The starting design is a 76-residue minibinder aimed at a self-protective colicin-like immunity protein from Burkholderiaceae. It lays helices, strands and a loop against a largely helical, acidic face of the target. Every structure and outcome here is computed, so a change in binding is a prediction rather than a measurement.

Target sequence: MKDSEIDYVLVKEKLLSVLDRYKDVLDGETLDSVEHFIAHDEYEMAYEGLFIELMKIHFNPSDIDMNVYLKIGEILNLDKESIFDSEFWVHLTEYVKGVYNV

Starting binder: MKLNIKIKKVDPERRKVYFEDDGKKLPVKLRPLPLFVKIYEDGSFDVDEEKLIEYIKELFGDDEKYYDYLFRRVNQ

Predicted structure:
């Protein structure tokens, strides 16, 4: 998908929604950094940083619509190339799959 | 600590910059990259490297706060 075809308004809305939902359990450094990346329109860094930290705190992916967030990750090309963790997409998809299989 | 950023490679089609900090090549996708990169009809491009480096420093913060956040979290 070309960058000009991506609905970044929707991407921003969805990232802010999950950030707000978990604001009381994510640490302040994570909140500040993810908000900073969103404010600079760097949604790939915001997405990956947010979900790495959500997995570390053992969030329940059934509490949000992970089908939507996985689609956003694919739109951002994080299923093919990540920024921080070279295995990010594998870790995220296995995390979501493992919870559903329990 | 001050970032000593060197740009190693720019990929304008993917909006990605590879920079080097302390000998490591670190890929970052930058959405405003077209502000610093001019692409010509033959596929060649020019980069305003000074402005691009300044943007990367702004993105990571004056005291490198967001740079340290990124690499501490990933490397733990």
């Amino acid at each position: 998908m070309k960058d000009s075809e991506i609905d970044y308004v929707l991407v921003k809305e969805k990232l802010l929604s999950v950030l707000d939902r978990y604001k009381d359990v994510l640490d302040g450094e994570t909140l500040d950094s993810v908000e900073h990346f969103i404010a600079h329109d760097e949604y790939e860094m915001a997405y990956e940083g947010l979900f790495i930290e959500l997995m570390k705190i053992h969030f329940n992916p059934s509490d949000i619509d992970m089908n939507v967030y996985l689609k956003i990750g694919e739109i951002l090309n994080l299923d093919k190339e990540s920024i921080f963790d070279s295995e990010f997409w594998v870790h995220l998809t296995e995390y979501v799959k493992g919870v559903y299989n329990v | 600590m001050k970032l000593n950023i060197k740009i190693k490679k720019v990929d304008p089609e993917r909006r990605k910059v590879y920079f080097e900090d302390d000998g490591k090549k670190l890929p970052v996708k930058l959405r405003p990259l077209p502000l610093f990169v001019k692409i010509y009809e033959d596929g060649s491009f020019d980069v305003d490297e000074e402005k691009l480096i300044e943007y990367i420093k702004e993105l990571f913060g004056d005291d490198e706060k967001y740079y340290d956040y990124l690499f501490r979290r990933v490397n733990q």

On the binder's second helix, Y66 lies against target D32, S33, H36 and F37, while L70 and V74 reach target F84. L59, on the first helix, meets target F37 and M45. From the loop, R31 grips target D3, Y8, D41 and E42, and on the strands, K16 and K29 pair with target E81 and E44. Each candidate is made from the best design so far, the parent.

We begin with Y69G, and the predicted classification is affinity-reducing. On the binder's second helix, the tyrosine rests on target E29, T30 and S33 and hydrogen-bonds to T30. With glycine, no reliable complex emerges. Losing the ring probably costs both packing and helix stability, and we keep the starting design.

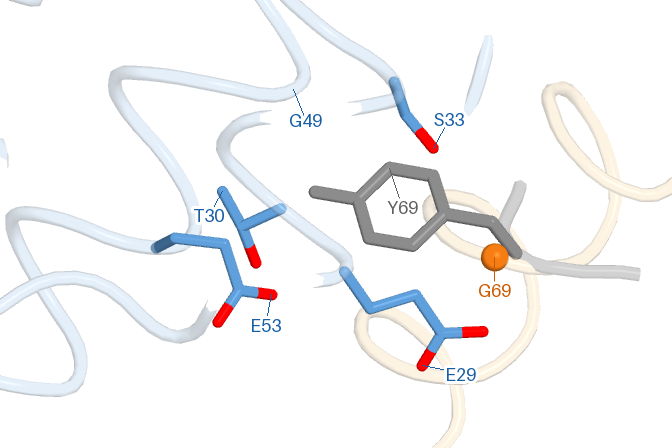
Y69G near target E29, T30 and S33, with the old side chain gray, the new one orange and target residues blue. These views use one predicted model apiece and draw its polar contacts as dashes; the text counts only contacts that most of the models share.

If P32Q is applied, binding is predicted to go up. This loop proline only grazes target E42. Glutamine hydrogen-bonds to the backbone of target H40, lies against D41, and bonds to E42 through its own backbone. That makes chemical sense, since glutamine offers side-chain and backbone donors that proline lacks. Binder L30 and Y55 also settle against target E42, and this becomes the parent.

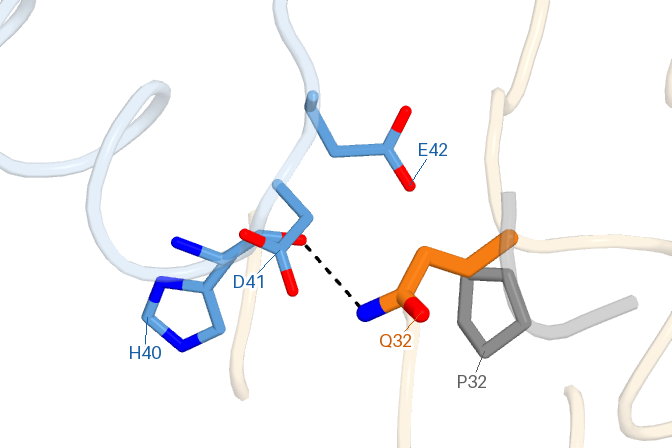
P32Q beside target H40, D41 and E42.

Provided K29R/E58P is present, the binder's modelled hold loosens. The strand lysine touches target E44 and bonds to the backbone of L76, whereas arginine makes only a backbone bond to E42. Proline, an awkward residue within the first helix, retains little of the glutamate's contact with target H40. The binder shifts, its K16 loses the salt bridge to target E81, and the parent stays.

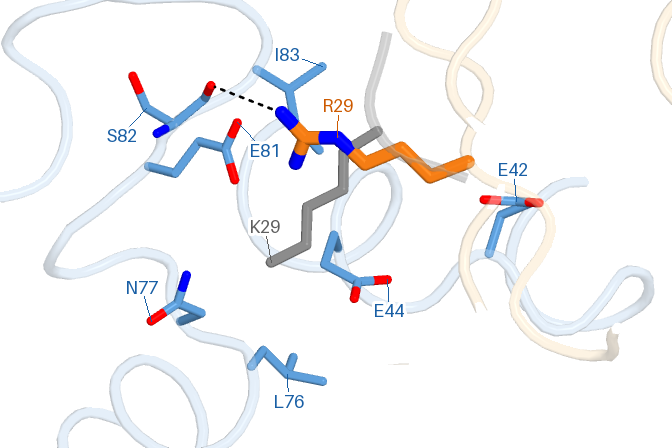
K29R with target E42, E44, L76 and E81.

As a result of L30T/L70I, predicted affinity is lost. On the strand, threonine replaces packing against target E42 with a hydrogen bond. On the second helix, isoleucine keeps target F84 but trades M45 for F37. These look like modest exchanges, yet binder Q32 loses its contacts with target D41 and E42, which may explain the cost. We leave both changes behind.

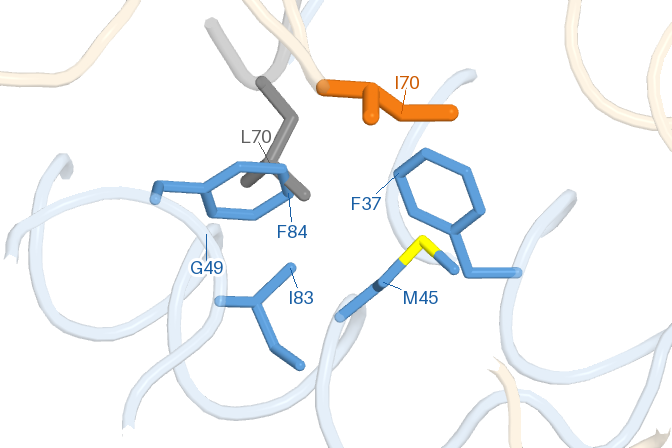
L70I among target F37, M45 and F84.

The binder with K29L/L30F/Y55K/Y69K is a far weaker predicted hit than the parent, with no dependable placement on the target. The strand changes remove a charge beside target E44 and add bulk beside E42. The helix changes remove tyrosines that bond to target H40, E42 and T30. Lysine might seem suited to an acidic surface, but it cannot reproduce a ring's packing. We cannot single out a cause, and keep none of them.

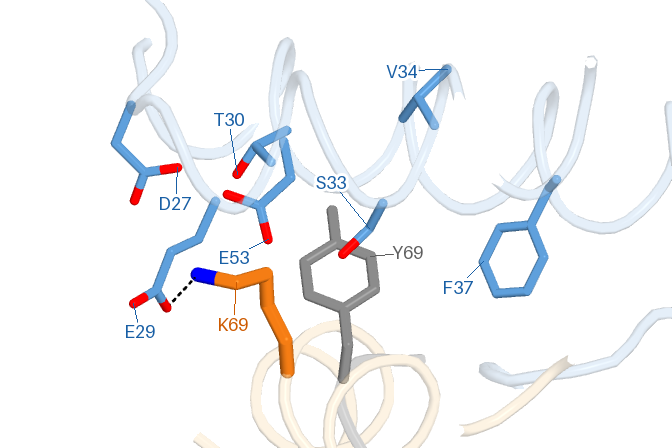
Y69K near target D27, E29, T30 and S33.

One would expect the Q32P/E49K variant to bind much more weakly than the parent, and the model cannot place it with confidence. Restoring proline removes the donors facing target H40 to E42. However, the starting design does dock with that proline, so the charge reversal may contribute too, although binder E49, on the first helix, has no lasting target contact. Q32 stays.

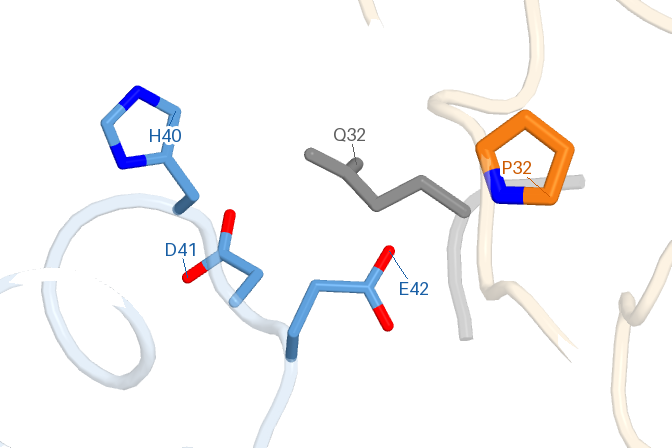
Q32P alongside target H40, D41 and E42.

Next is R15E/L30I/Y66F/R72P, which is classed as affinity-neutral in the prediction. Without its hydroxyl, binder residue 66 gives up the bond to target D32 and, as the binder shifts, lies among F37, G49, E53 and F84. Meanwhile, proline in the second helix forfeits the arginine's salt bridge to target E29, I30 only brushes target E42 and M45, and position 15 remains out of contact. Gains and losses may cancel, and the parent stands.

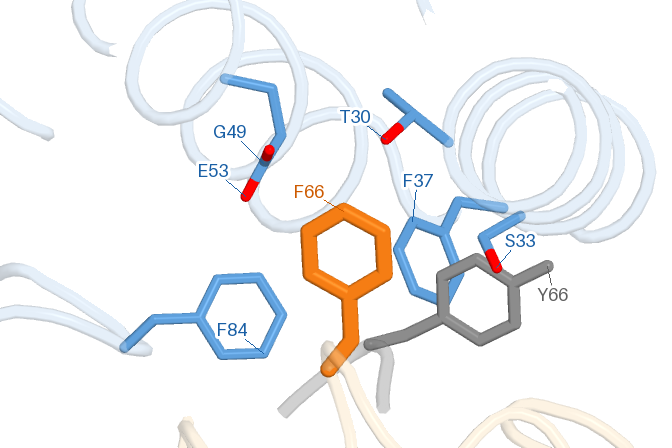
Y66F with target S33, F37, G49, E53 and F84, the old binder laid onto the new pose.

With R31E/F71Q applied, computed binding goes down sharply, leaving no convincing pose. The loop arginine bonds to target Y8, lies along Y43 and forms a salt bridge with E44. Glutamate would bring a negative charge into that acidic patch. Since binder F71 hardly reaches target F84, R31E is the likelier cause, though it is not tested alone. Both are dropped.

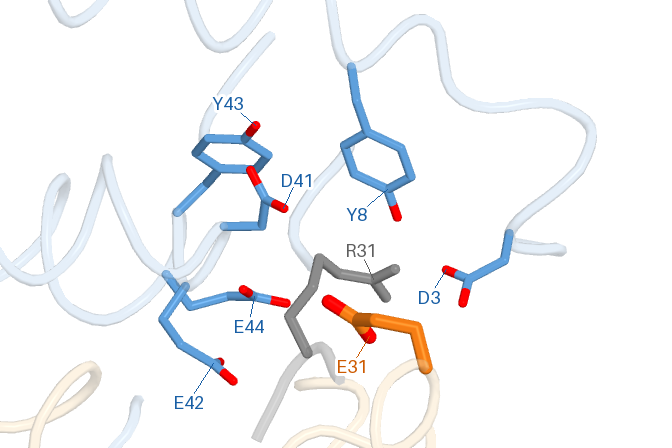
R31E near target Y8, E42, Y43 and E44, the variant laid onto the earlier design's pose.

With K16Y/Y66A present, the predicted hold loosens greatly. On the strand, tyrosine still touches target E81, with a hydrogen bond replacing the salt bridge. Alanine at 66 loses all of the ring's contacts with target D32, S33, H36 and F37, and the binder shifts. This suggests that position 66 needs bulk, and we stay with the parent.

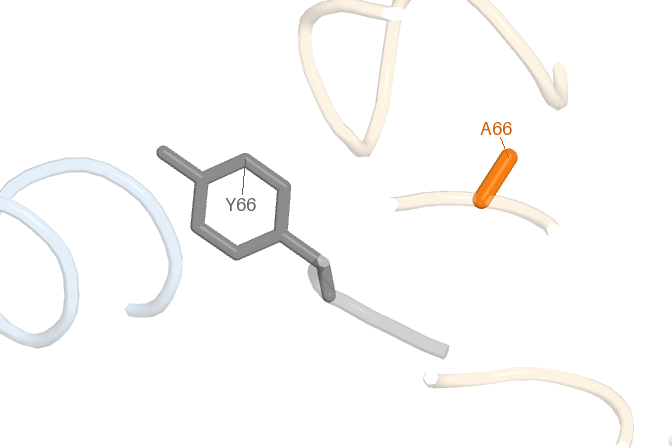
Y66A, the old binder laid onto the new pose, with no target residue close enough to draw.

Through L26F/E58R, affinity is expected to be lost. The strand leucine touches target F84, but the larger phenylalanine finds no stable partner. On the first helix, arginine only skims target H36 and H40, perhaps suiting the histidines less well than an acid does. Binder R73 also loses its salt bridge to target E29, and neither change is kept.

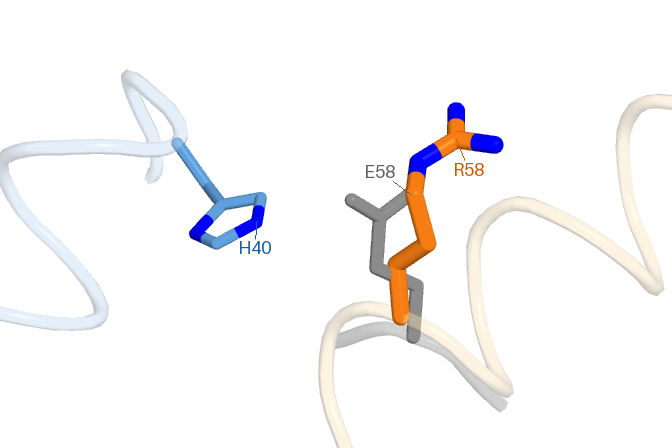
E58R next to target H40.

The binder carrying E64K comes out as a weaker predicted hit. Neither residue at this second-helix position makes steady contact, yet binder L26 and Y67 lose target F84, and binder K29 loses target E44. The local contacts do not explain this, but adding positive charge is evidently no sure gain against an acidic target. The parent remains.

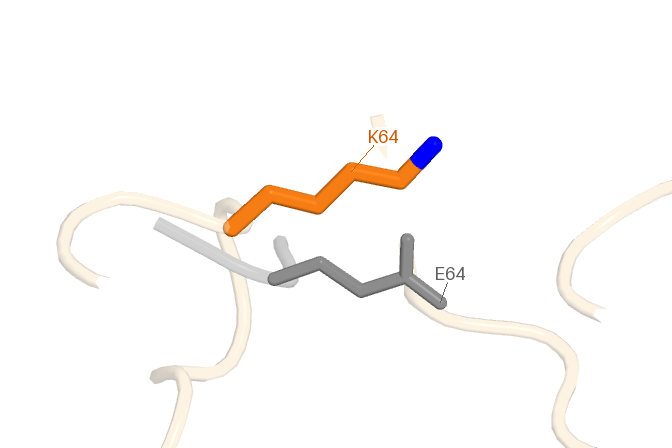
E64K, with no target residue near enough to be drawn.

We would expect the E58D variant to bind about as tightly as the parent. The shorter acid replaces packing on target H40 with a hydrogen bond, and its backbone bonds to target H36. Binder L26 and K29 lose their packing on target F84 and E44, possibly offsetting that gain. We continue with E58.

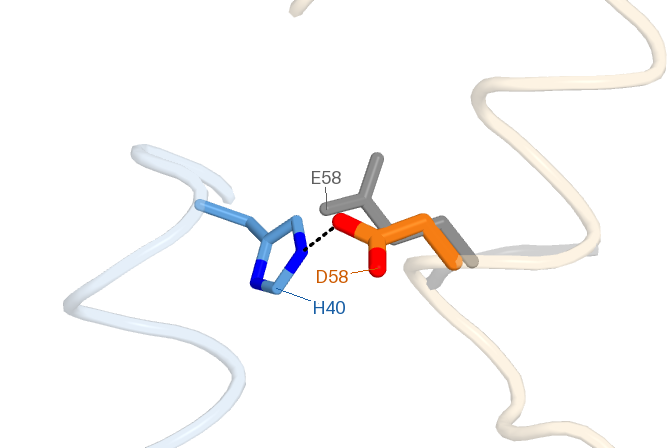
E58D beside target H40.

For G61S/D63N/Y66F/V74A, the predicted classification is strongly affinity-enhancing. The binder shifts, and F66 again leaves target D32 and H36 to sit among F37, G49, E53 and F84. In the preceding loop, N63 bonds to target S33, where aspartate made no steady contact. Binder F60 now meets target F37 and M45. S61 stays out of contact, and A74 gives up valine's contacts with target I52 and F84.

Better burial of the aromatic rings is a plausible reason, but Y66F also appeared in a neutral candidate, so it cannot take the credit alone. All four changes enter the new parent.

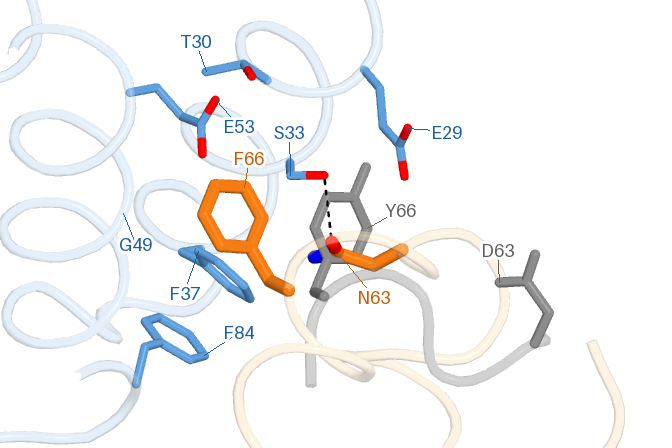
Y66F and D63N with target S33, F37, G49, E53 and F84, the old binder laid onto the new pose.

If we apply K16L/I39Q, binding should go down, according to the model. Leucine cannot preserve the strand lysine's salt bridge to target E81, and binder K29 picks up that partner instead. Position 39, on another strand, touches the target in neither form. The lost pairing or an effect on the fold could be responsible, and the parent is retained.

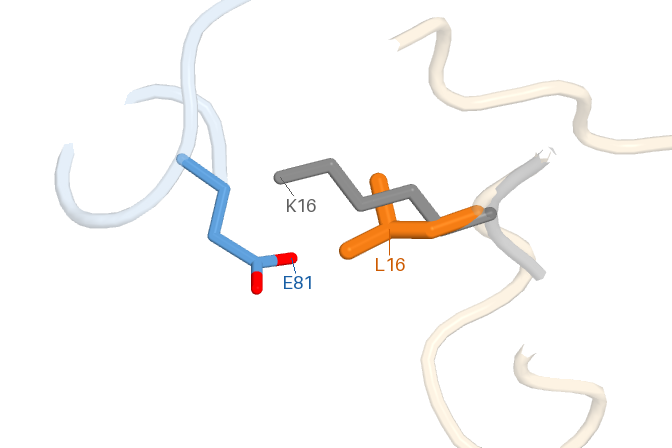
K16L near target E81.

Given R15I/V28I/K29E/F66I, the modelled hold loosens drastically, and no trustworthy pose remains. On the strands, R15I removes a salt bridge to target D3, V28I enlarges a residue just reaching M45 and I83, and K29E puts an acid near the target's own acids. F66I replaces the ring between target F37 and F84 with a branched side chain. Several of these could hurt, and we keep none.

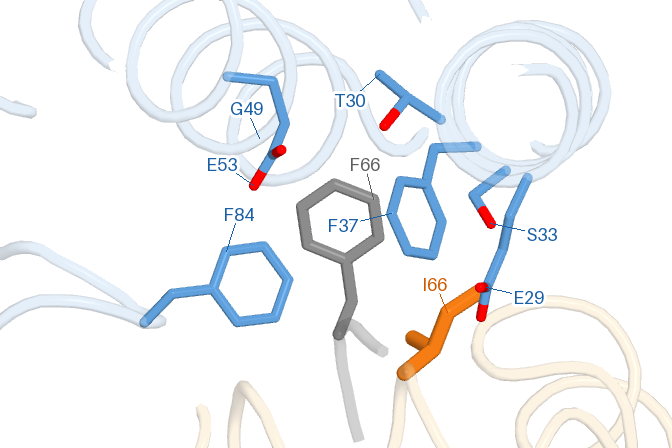
F66I among target S33, F37, G49 and F84, the variant laid onto the earlier design's pose.

As a result of R14Y/K29I/F66Y/Y69Q, much predicted affinity is lost. The binder docks differently, with Y66 back against target D32, S33, H36 and F37. Q69 meets target E29 and S33, whereas the parent's tyrosine covers I52 and F84 and bonds to E53 and K56. Y14 reaches target M1, and I29 trades target I83 for E44. The two second-helix changes plausibly undo the aromatic packing around target F84, so the parent stays.

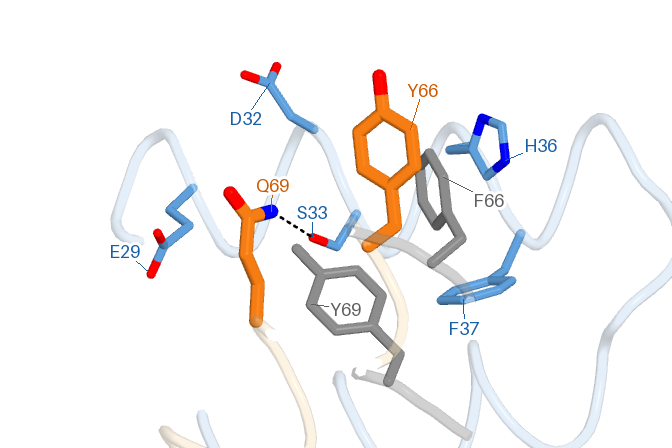
F66Y and Y69Q with target E29, D32, S33, H36 and F37, the old binder laid onto the new pose.

The binder with R14Q/K29R/Q32Y/R73L is predicted to be a much weaker hit. R29 gains salt bridges to target E44 and E81, Y32 bonds to target D41, and Q14 grazes target E81. However, binder R31 loses its bond to target Y8 and its packing on Y43 and E44. L73 touches target D85, but cannot supply arginine's bonds to the backbone of S82 and I83. The new salt bridges apparently fail to compensate, and the candidate is set aside.

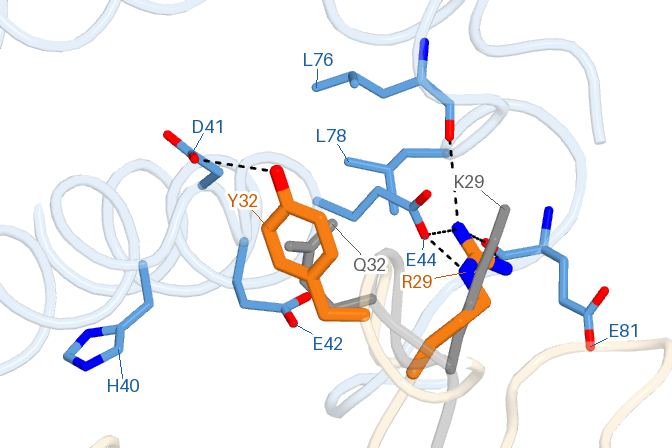
K29R and Q32Y near target D41, E42, E44 and E81.

One would expect the P27E/E58D variant to bind more tightly than the parent. Binder position 27, on a strand, has no steady contact either way. D58 keeps the glutamate's hydrogen bonds to target H36 and H40, with less packing, so the contacts do not explain the gain. Replacing proline may ease the strand, but E58D was neutral only on an earlier parent and could matter here. Both changes are carried forward.

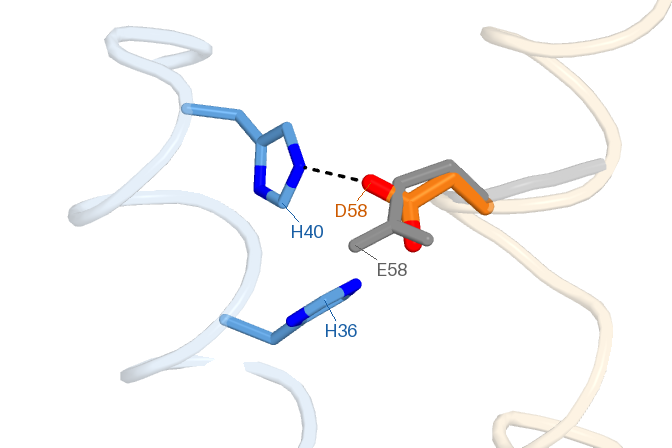
E58D with target H36 and H40.

That gives us the best design overall, P27E/P32Q/E58D/G61S/D63N/Y66F/V74A, which is predicted to bind far better than the start, with a confidently modelled interface.

Final binder: MKLNIKIKKVDPERRKVYFEDDGKKLEVKLRQLPLFVKIYEDGSFDVDEEKLIEYIKDLFSDNEKFYDYLFRRANQ

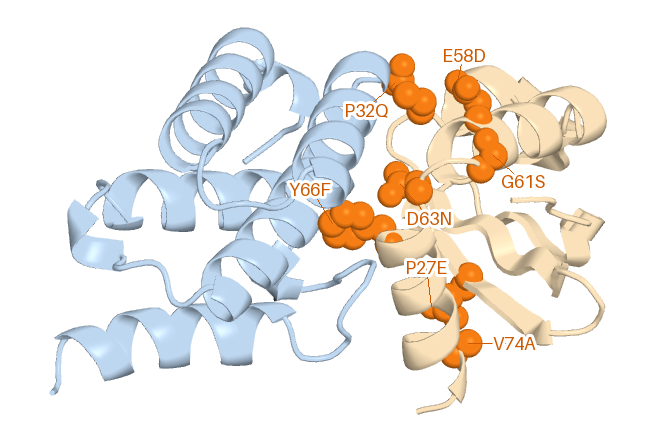
The whole final complex, with the target pale blue, the binder pale orange and side chains that differ from the start as orange spheres.

So what does this target want? The predictions favor a hydrophobic center, with binder L59, F60, F66, Y69 and L70 covering target F37, M45, I52 and F84. Position 66 appears best served by phenylalanine, and position 69 by tyrosine, which both packs and hydrogen-bonds.

Around that center, they favor well-placed polar groups on the binder: R31 for target Y8 and E44, Q32 and Y55 for target H40 to E42, and an acid at 58 for the histidines. N63 meets target S33, K65 pairs with target D27 and E53, K16 with target E81, and R73 bonds to the target's backbone at S82 and I83.

They argue against stripping the rings from 66 or 69, placing acids at 29 or 31, keeping proline at 32, and adding positive charge without a partner. Most of that evidence comes from combined changes, and the clearest single change in the binder's favor is glutamine at 32.